The binder covered a patch of helix, strand and loop on an SCP2 domain-containing protein from Alphaproteobacteria, a surface where hydrophobic side chains lay among charged and polar ones.

Target sequence: MSEAKLPQGTPAWFEMVGMLMCRTAARAGLAPDLDVSFVERYIDGTAIGGGLVQGIRFDIRGGKPSFREGVSPDEKTHVTVEITAAAAQELNRLRSADPAYAAARDRFLRTGEMRINGDPNRLGDWLAVVHDPIVDRTIDPLGQPSTGAAAQDQADARCCALDGQ

The starting design was a 71-residue minibinder with a short N-terminal loop and three helices.

Starting sequence: VSFFDGLKEYLAMSADEKLEFKLEGAPERLERTFREAKAEGTPEAMEKFIRDARRVADFVRRSLEQYEAAQ

The predicted pose of the binder on its target:
């Protein structure tokens, strides 16, 4: 209908996430002296080129939001989230009001499948409303088959839907 | 980025509470993933378990460092 869905963790998906964050932050009326930097990095993320792996960097500088798709493996910011790709997938299938969402998040924090450094409250309360629109625009990523056997006959046919990534 | 909602309880935990919380989770993850690897029964499953176990060890180490820094 009105919401195109994107495979979770792809470049297009992170671009959608960054744009939602920027629009939501701007509508919240950020303090003009707010300076905060944020990274979310997939612990087991794949390379996306240029020395970067799956993830997103989000900055508020002088109250103005911006983002970059991709993060370096050791990039540090005021707020850092590290999460496995599978844990991120599970959370992005669950709406914020579903009791399973809070249960999964708590489990991943307890097991280290999600890790937080810094104080996410520095980014602002507007983050609370970003999750459900992301869920609405997310589908499971395309499979990551072994590149050997499964790819020879069907890879070209499937690449048209996602540009192979 | 979709995970920040509802984190207030976690963020409000003391250093002691966070350490206890993580000490419950890390052993559970190790036991569960080892059980899964044994059930699958292939060398590849054991290799995946070993990689996960190394990540759990790193998680414990970082958790202890955070605790010590808060003292």
């Amino acid at each position: 209908m009105s919401e195109a869905k994107l495979p979770q963790g792809t470049p297009a998906w992170f671009e959608m996430v960054g744009m939602l964050m920027c629009r939501t932050a701007a509508r919240a009326g950020l303090a003009p002296d707010l300076d905060v930097s944020f990274v979310e990095r997939y612990i087991d993320g794949t390379a996306i080129g240029g020395g970067l792996v799956q993830g997103i960097r989000f900055d508020i500088r002088g109250g103005k939001p911006s983002f970059r798709e991709g993060v370096s493996p050791d990039e540090k910011t005021h707020v850092t989230v590290e999460i496995t790709a599978a844990a991120a997938q599970e959370l992005n299938r669950l709406r914020s009001a579903d009791p399973a969402y809070a249960a999964a998040r708590d489990r991943f924090l307890r097991t280290g499948e999600m890790r937080i450094n810094g104080d996410p409250n520095r980014l602002g309360d507007w983050l609370a409303v970003v999750h459900d629109p992301i869920v609405d625009r997310t589908i499971d990523p395309l499979g990551q088959p072994s590149t050997g056997a499964a790819a020879q006959d069907q890879a070209d046919a499937r690449c048209c839907a996602l540009d192979g990534q | 980025v979709s995970f920040f909602d509802g984190l207030k309880e976690y963020l409000a935990m003391s250093a002691d509470e966070k350490l206890e919380f993580k000490l419950e989770g890390a052993p559970e993850r190790l036991e569960r993933t080892f059980r899964e690897a044994k059930a699958e029964g292939t060398p590849e499953a054991m290799e995946k378990f070993i990689r996960d176990a190394r990540r759990v060890a790193d998680f414990v180490r970082r958790s202890l460092e955070q605790y010590e820094a808060a003292q």

Each variant was made from the running best, the leading design at that point, and compared with it. All structures and all effects of the edits were predicted by computation, and none was measured.

## Variant 1: R62Q

R62Q, in helix 3, increased predicted affinity. The binder's Arg62 had formed a salt bridge with target Glu82, but it also lay close to the positive charge of target Arg115. The neutral glutamine only grazed these two residues and target Asn117, so relief from repulsion probably outweighed the lost salt bridge. This variant became the running best.

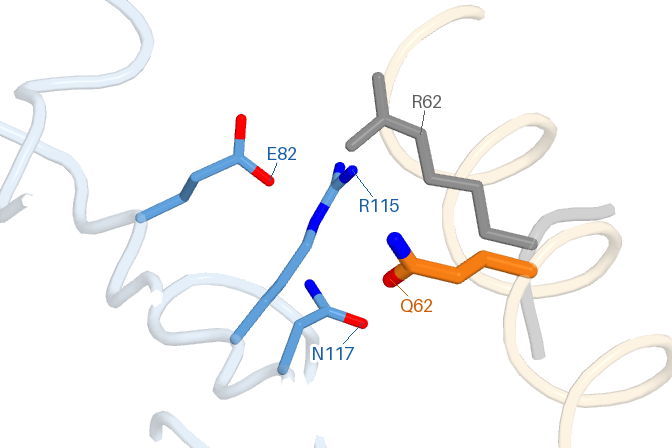
R62Q beside target Glu82, Arg115 and Asn117, with the old side chain in gray, the new one in orange and target residues in blue. The close-ups each come from a single predicted structure, whose polar contacts are dashed; the discussion ignores those that don't recur across predictions.

## Variant 2: A26D and Q62E

With A26D and Q62E, the design was predicted to bind far more weakly, and both edits were dropped. Binder Ala26 had lightly touched target Arg110 and Thr111, while binder Gln62 lay near target Glu82. The variant could not be placed reliably on the target. Repulsion between the new glutamate and target Glu82 was one possible cause, but the aspartate could also have been responsible.

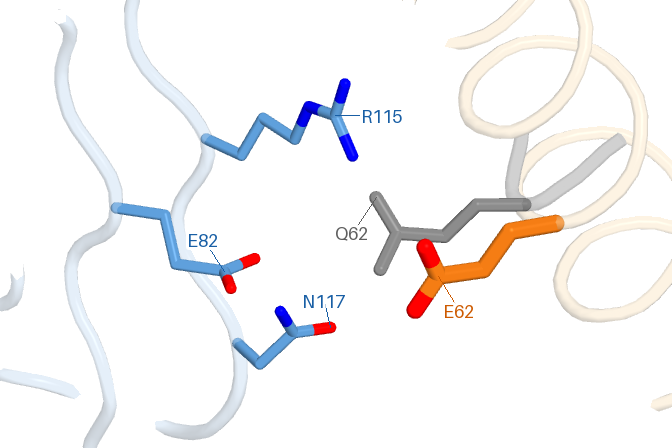
Q62E laid onto the earlier design's pose, near target Glu82, Arg115 and Asn117.

## Variant 3: A26Y and E28T

The helix 2 pair A26Y and E28T scored far below the running best. Both original residues had just brushed target Thr111, and no dependable binding arrangement emerged for their replacements. A tyrosine ring may have been too large for the alanine's place, although its effect was not separated from that of the threonine.

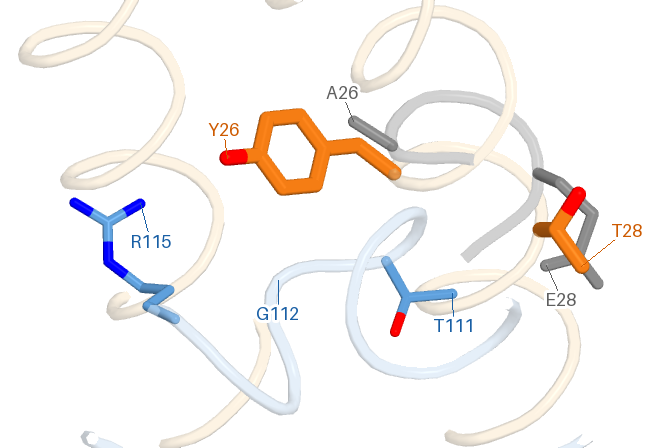
A26Y and E28T with target Thr111, Gly112 and Arg115.

## Variant 4: V1K

V1K was predicted to be harmful. Binder Val1 had nestled against target Val17, Met21 and Phe38 and made a backbone hydrogen bond to target Glu40. Lysine gave up these contacts and only skimmed target Ser96. The binder shifted, bringing its Phe3 against target Tyr101 and Arg105 but parting its Leu7 from that arginine. The hydrophobic patch apparently suited a compact nonpolar side chain better than a long charged one.

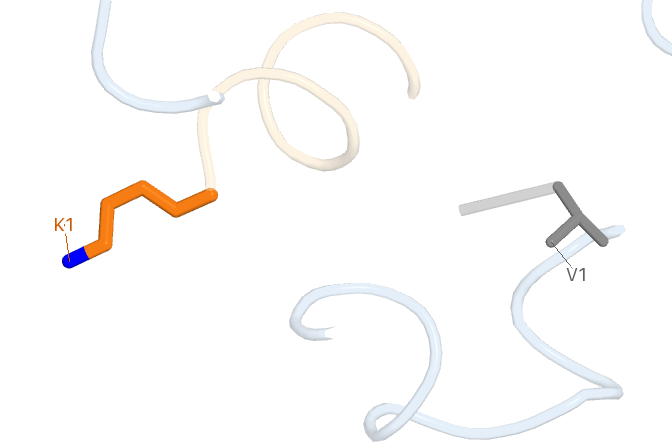
V1K with the old binder laid onto the new pose and no target residue close enough to be drawn.

## Variant 5: S2L and F4M

Together, S2L and F4M were predicted to be helpful. Binder Ser2 had hydrogen-bonded to target His131, whereas leucine lay against target Phe38, Val81 and Leu127 and took over the backbone bond to target Glu40 from binder Val1. Methionine at position 4 kept the phenylalanine's contacts with target Pro120 and Leu127. Elsewhere, binder Phe3 gained contact with target Tyr101 and His131, and binder Glu24 formed a salt bridge with target Arg110. Burial of more nonpolar surface was a likely reason for the gain, and the pair was carried forward.

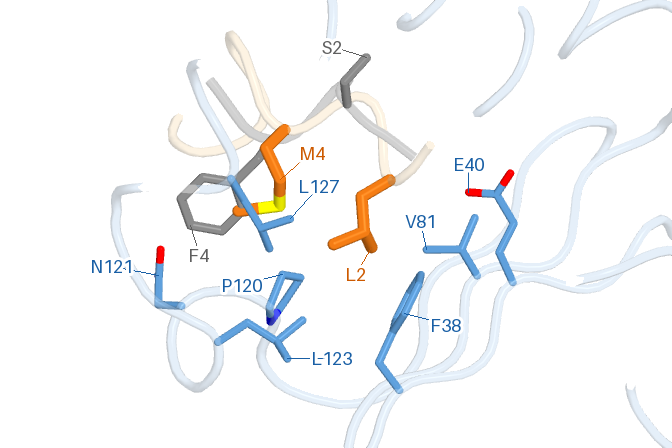
S2L and F4M with the old binder laid onto the new pose, among target Phe38, Glu40, Val81, Pro120 and Leu127.

## Variant 6: G25Q and D58N

Predicted affinity decreased sharply with G25Q and D58N. Binder Gly25 had sat at the edge of target Arg110 and Thr111, and binder Asp58 had formed a salt bridge with target Arg115. The variant's position on the target was uncertain. Crowding where glycine had needed little room, loss of the charge pair, or both could have accounted for the result.

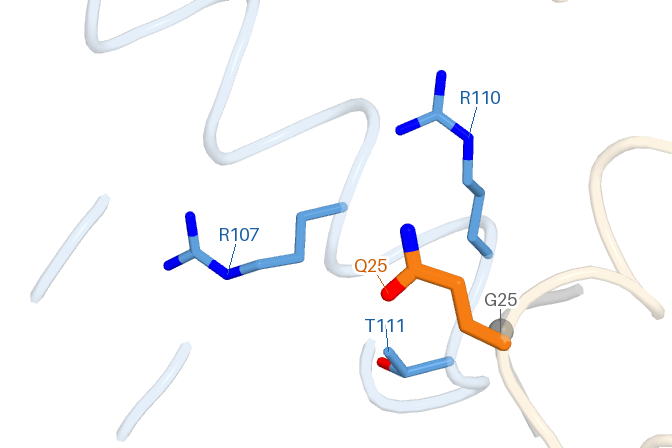
G25Q near target Arg107, Arg110 and Thr111.

## Variant 7: F21K and E40A

The variant carrying F21K and E40A was expected to be a much weaker binder. The ring of binder Phe21 had rested on target Asp106, Leu109 and Arg110, while the binder's own Glu40 had no lasting contact. No trustworthy complex was obtained, but F21K was the likelier cause, since it removed a broad nonpolar face and put a positive charge near an arginine.

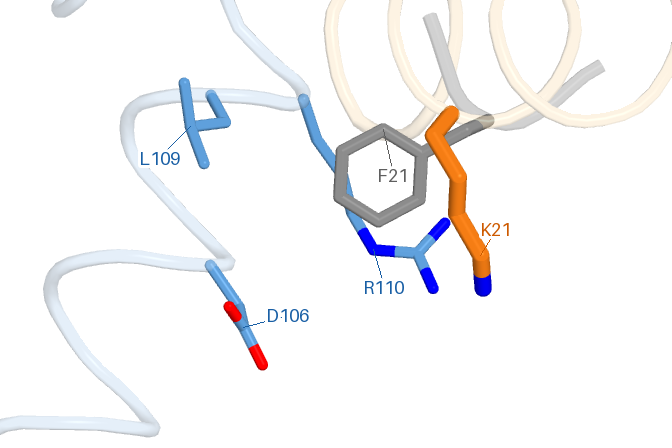
F21K laid onto the earlier design's pose, beside target Asp106, Leu109 and Arg110.

## Variant 8: F3K and D58Y

F3K with D58Y was predicted to be very harmful. Binder Phe3 had occupied a largely hydrophobic site that included target Ile83, Leu91, Tyr101 and Met114, and binder Asp58 had paired with target Arg115. The edits removed both the ring and the negative charge, and either loss might explain why no clear binding mode was found.

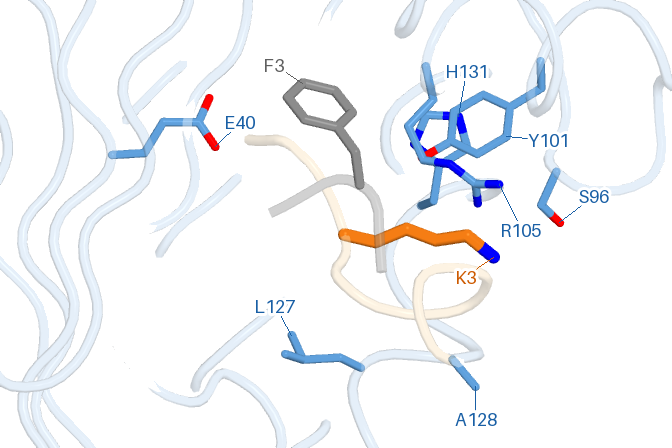
F3K with target residues including Tyr101, Arg105 and His131.

## Variant 9: Y10F and F21D

Combining Y10F and F21D greatly decreased predicted affinity. Both original rings had leaned on target Leu109, and the new contacts could not be established. Y10F removed only a hydroxyl, whereas F21D replaced a ring with a negative charge near target Asp106. As in variant 7, the result suggested, without isolating the edit, that charge was poorly tolerated at binder position 21.

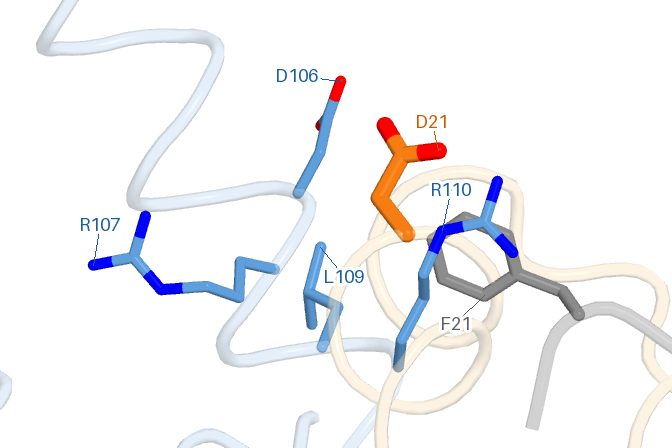
F21D laid onto the earlier design's pose, with target Asp106, Arg107, Leu109 and Arg110.

## Variant 10: E40Y and K48I

The design with E40Y and K48I scored below the running best. Neither binder position touched the target consistently, before or after. A few contacts changed elsewhere, including the loss of one between binder Phe21 and target Asp106, but they offered no clear explanation.

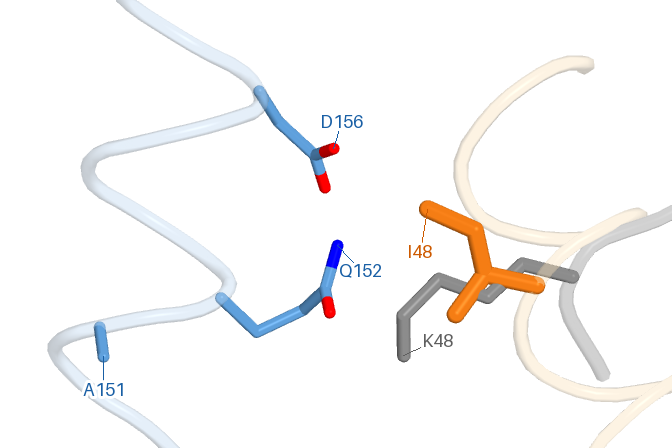
K48I with target Ala151, Gln152 and Asp156.

## Variant 11: F3K and L7I

F3K and L7I gave a design predicted to bind more weakly. Of the phenylalanine's many target neighbors, lysine retained only His131, and binder Val1 lost touch with target Phe38. Isoleucine at position 7 met target Arg105 and Ile116 just as leucine had. The contacts therefore pointed to lost hydrophobic packing in the binder's N-terminal loop as the main cost.

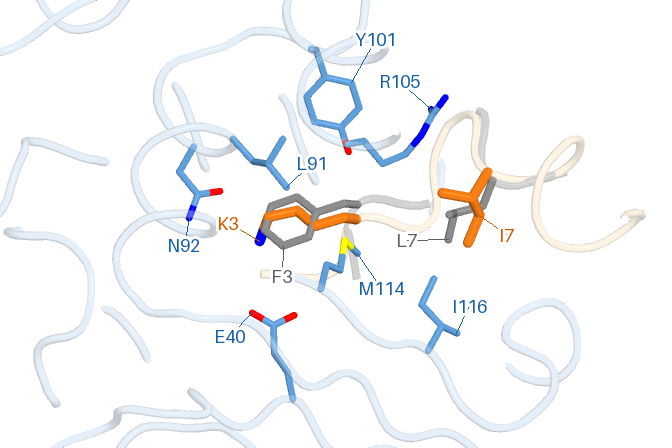
F3K and L7I among target Leu91, Tyr101, Arg105, Met114 and Ile116.

## Variant 12: E28L and R55A

E28L and R55A were predicted to be harmless, but brought no gain and were not kept. Binder position 28 lost only a glancing contact with target Thr111. Alanine at position 55 gave up the arginine's packing against target Ile43 and Asp44 while preserving the backbone hydrogen bond to target Arg115. Neither original side chain appeared essential.

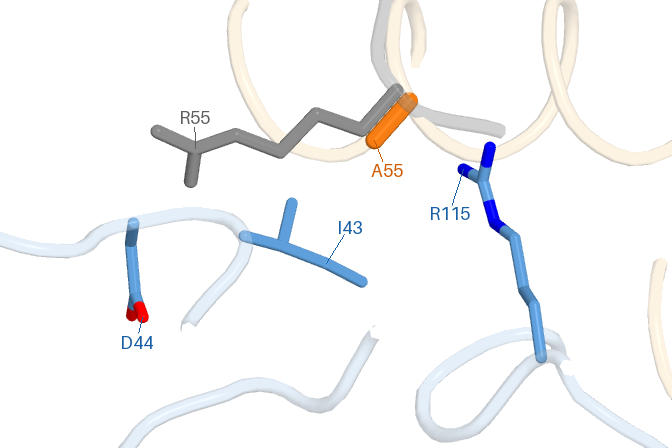
R55A beside target Ile43, Asp44 and Arg115.

## Variant 13: F21W and R55N

With F21W and R55N, the design was predicted to bind far more tightly. Binder Trp21 lay against target Asp106 and Arg110, though no longer Leu109. Binder Asn55 stayed on target Ile43 and hydrogen-bonded to target Arg115. Three polar links also appeared, from binder Arg29, Arg32 and Gln62 to the target's Gly112 backbone, Glu113 and Asn117, respectively.

The larger ring may have offered a better face to target Arg110, and asparagine removed a positive charge near target Arg115. The credit could not be divided, and both edits entered the running best.

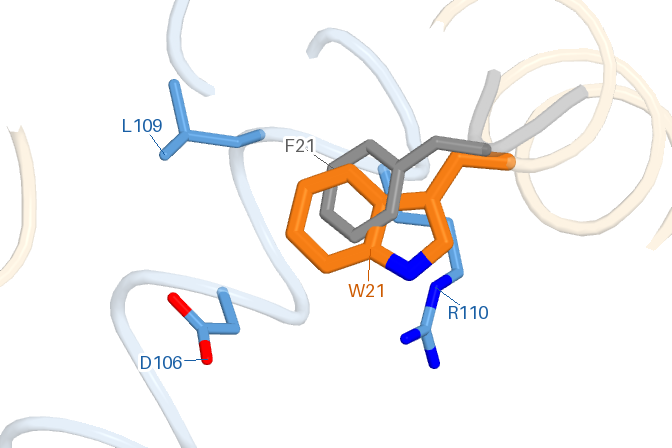
F21W beside target Asp106, Leu109 and Arg110.

## Variant 14: K22Y and Q62R

K22Y with Q62R scored far below the new running best. Binder position 22 remained only marginally in contact with target Leu109 and Arg110. The restored Arg62 traded a hydrogen bond to target Asn117 for the salt bridge with target Glu82, and again approached target Arg115, which lost its pairing with binder Asp58. This agreed with the repulsion inferred in variant 1, although K22Y may have contributed.

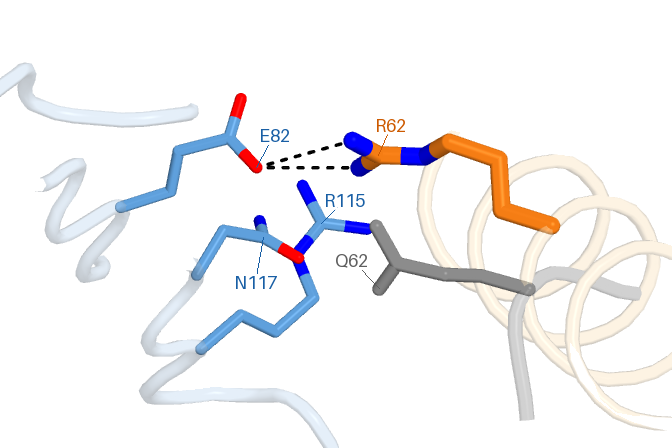
Q62R with target Glu82, Arg115 and Asn117.

## Variant 15: F3Y and D5N

Predicted affinity was essentially unchanged by F3Y and D5N. In the running best, binder Phe3 now touched target Val81, Tyr101 and Met114. Tyrosine kept the last of these, reached target Ile83, Ala88 and Leu91, and hydrogen-bonded to target Glu40. Binder Asn5 formed hydrogen bonds with target Arg105 and Ala128, where aspartate had made little contact. The new bonds may only have repaid the cost of taking polar groups out of water, and neither edit was retained.

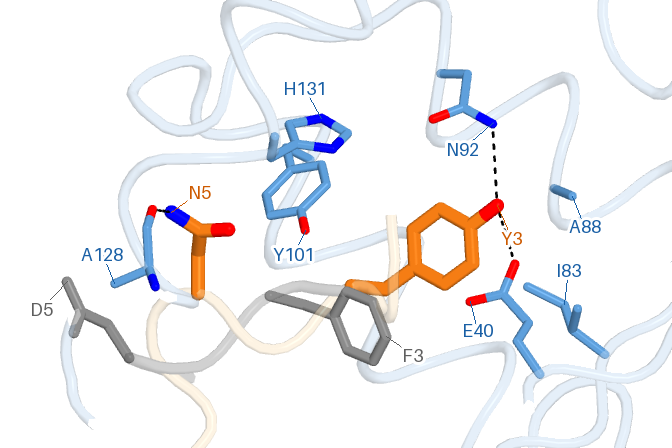
F3Y and D5N among target Glu40, Ile83, Ala88, Tyr101 and Ala128.

## Variant 16: L2S and W21F

The two reversions L2S and W21F decreased predicted affinity. Binder Leu2 had packed against target Val81, whereas serine lay by target His131 and made a backbone hydrogen bond to target Tyr101. Phenylalanine at position 21 kept target Arg110 but exchanged Asp106 for Leu109, and binder Gln62 lost its bond to target Asn117. At least one of the two larger side chains evidently mattered.

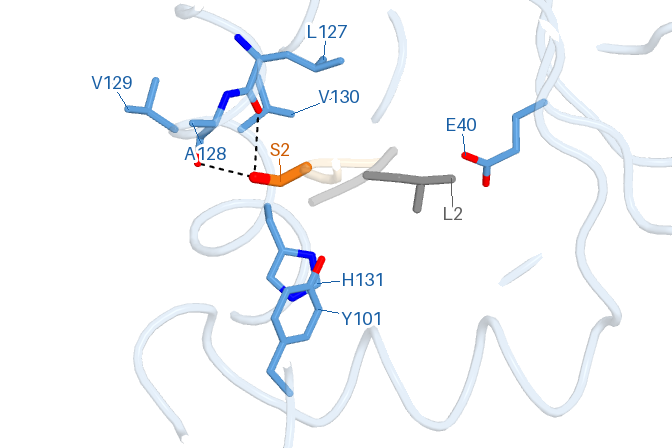
L2S near target Glu40, Tyr101, Leu127 and His131.

## Variant 17: R29M

The single edit R29M was predicted to be very harmful. Binder Arg29 had packed against target Thr111 and Glu113 and hydrogen-bonded to the backbone of target Thr111 and Gly112. Methionine preserved the packing but could not donate those bonds. The links from binder Arg32 to target Glu113 and from binder Gln62 to target Asn117 also disappeared, and a new bond from binder Asn55 to target Gly112 did not compensate. The arginine seemed to anchor a wider polar network.

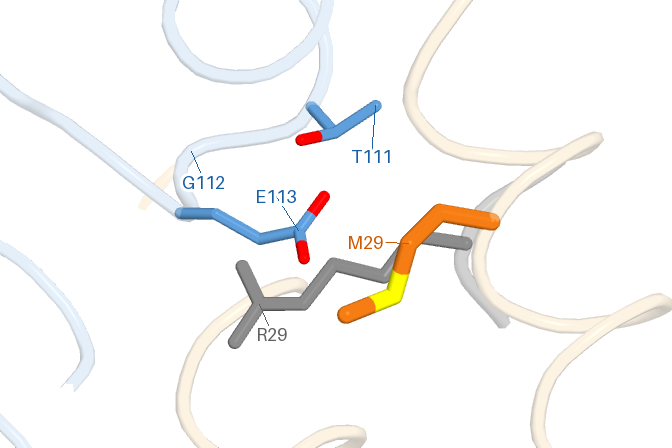
R29M beside target Thr111, Gly112 and Glu113.

## Variant 18: L7Y and R32N

L7Y and R32N produced what was expected to be a weaker binder. Tyrosine kept the leucine's contacts with target Arg105 and Ile116, added target Leu109 and Met114, and hydrogen-bonded to target Tyr101. Asparagine, however, lost the salt bridge to target Glu113, and binder Arg29 lost its bond to target Gly112 and lay close to target Arg115. The disturbed network may have outweighed the added packing, or the bulkier ring may itself have displaced binder Val1, which left target Met21 and Phe38.

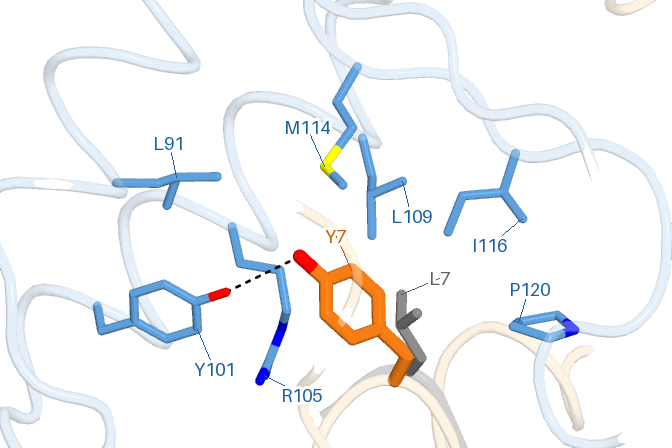
L7Y among target Tyr101, Arg105, Leu109, Met114 and Ile116.

## Variant 19: F3S and L11Q

The variant with F3S and L11Q was predicted to bind more weakly. Serine kept target Tyr101 but lost Val81 and Met114, and glutamine scarcely reached target Pro120, on which leucine had rested. Binder Val1 and Gln62 also lost contacts. Both edits replaced nonpolar side chains with polar ones, probably leaving less hydrophobic surface buried.

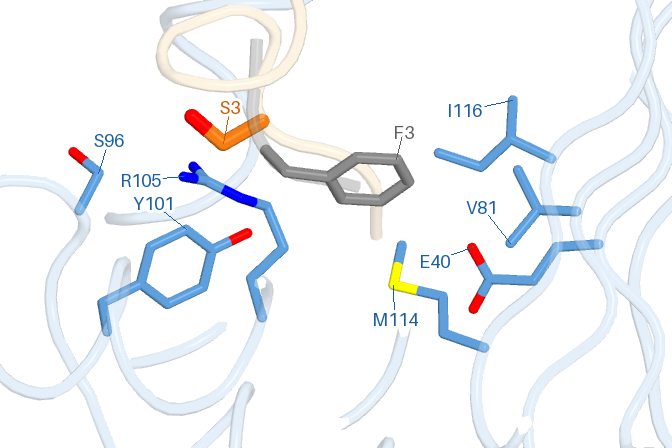
F3S with target Val81, Tyr101, Arg105 and Met114.

## The resulting design

The best design overall was variant 13, which carried S2L, F4M, F21W, R55N and R62Q. It was predicted to bind far more tightly than the starting design, and its interface was modelled with confidence.

Final sequence: VLFMDGLKEYLAMSADEKLEWKLEGAPERLERTFREAKAEGTPEAMEKFIRDARNVADFVRQSLEQYEAAQ

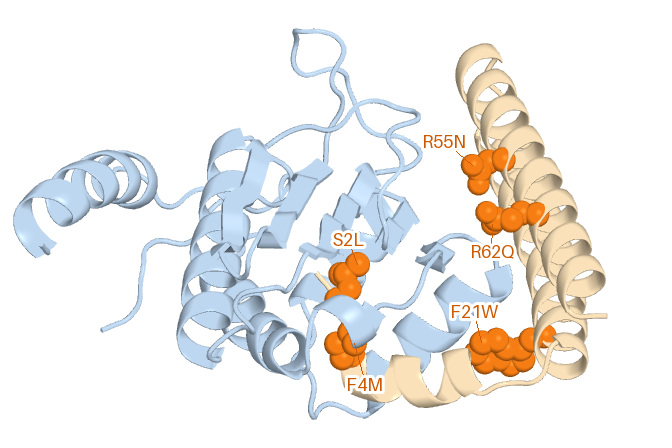
The whole final complex, with the target in pale blue, the binder in pale orange and side chains that differ from the start as orange spheres.

## What the target wanted

The predictions favored nonpolar side chains along the binder's N-terminal loop and first helix. Val1 covered target Val17, Met21 and Phe38, Leu2 met target Val81, and an aromatic ring at position 3 reached target Met114. Binder Met4 and Leu11 shared target Pro120, while binder Leu7 and Tyr10 lay on target Ile116 and Leu109, respectively. In helix 2, an aromatic residue was preferred at position 21, with tryptophan against target Arg110 in the best design.

Along the target's stretch from Thr111 to Asn117, the predictions favored specific polar partners. Binder Arg29 bonded to the target backbone, binder Arg32 and Asp58 paired with target Glu113 and Arg115, and neutral amides at binder positions 55, 62 and 66 bonded to target Arg115 or Asn117.

Single edits gave the clearest guidance on what to avoid in the binder: lysine at position 1, loss of the hydrogen-bond donors at 29, and arginine at 62, where a salt bridge came with a neighboring like charge. Paired edits argued, less firmly, against charged or small polar residues at position 3, charge at 21, larger side chains at 25 and 26, and removal of the negative charge at 58.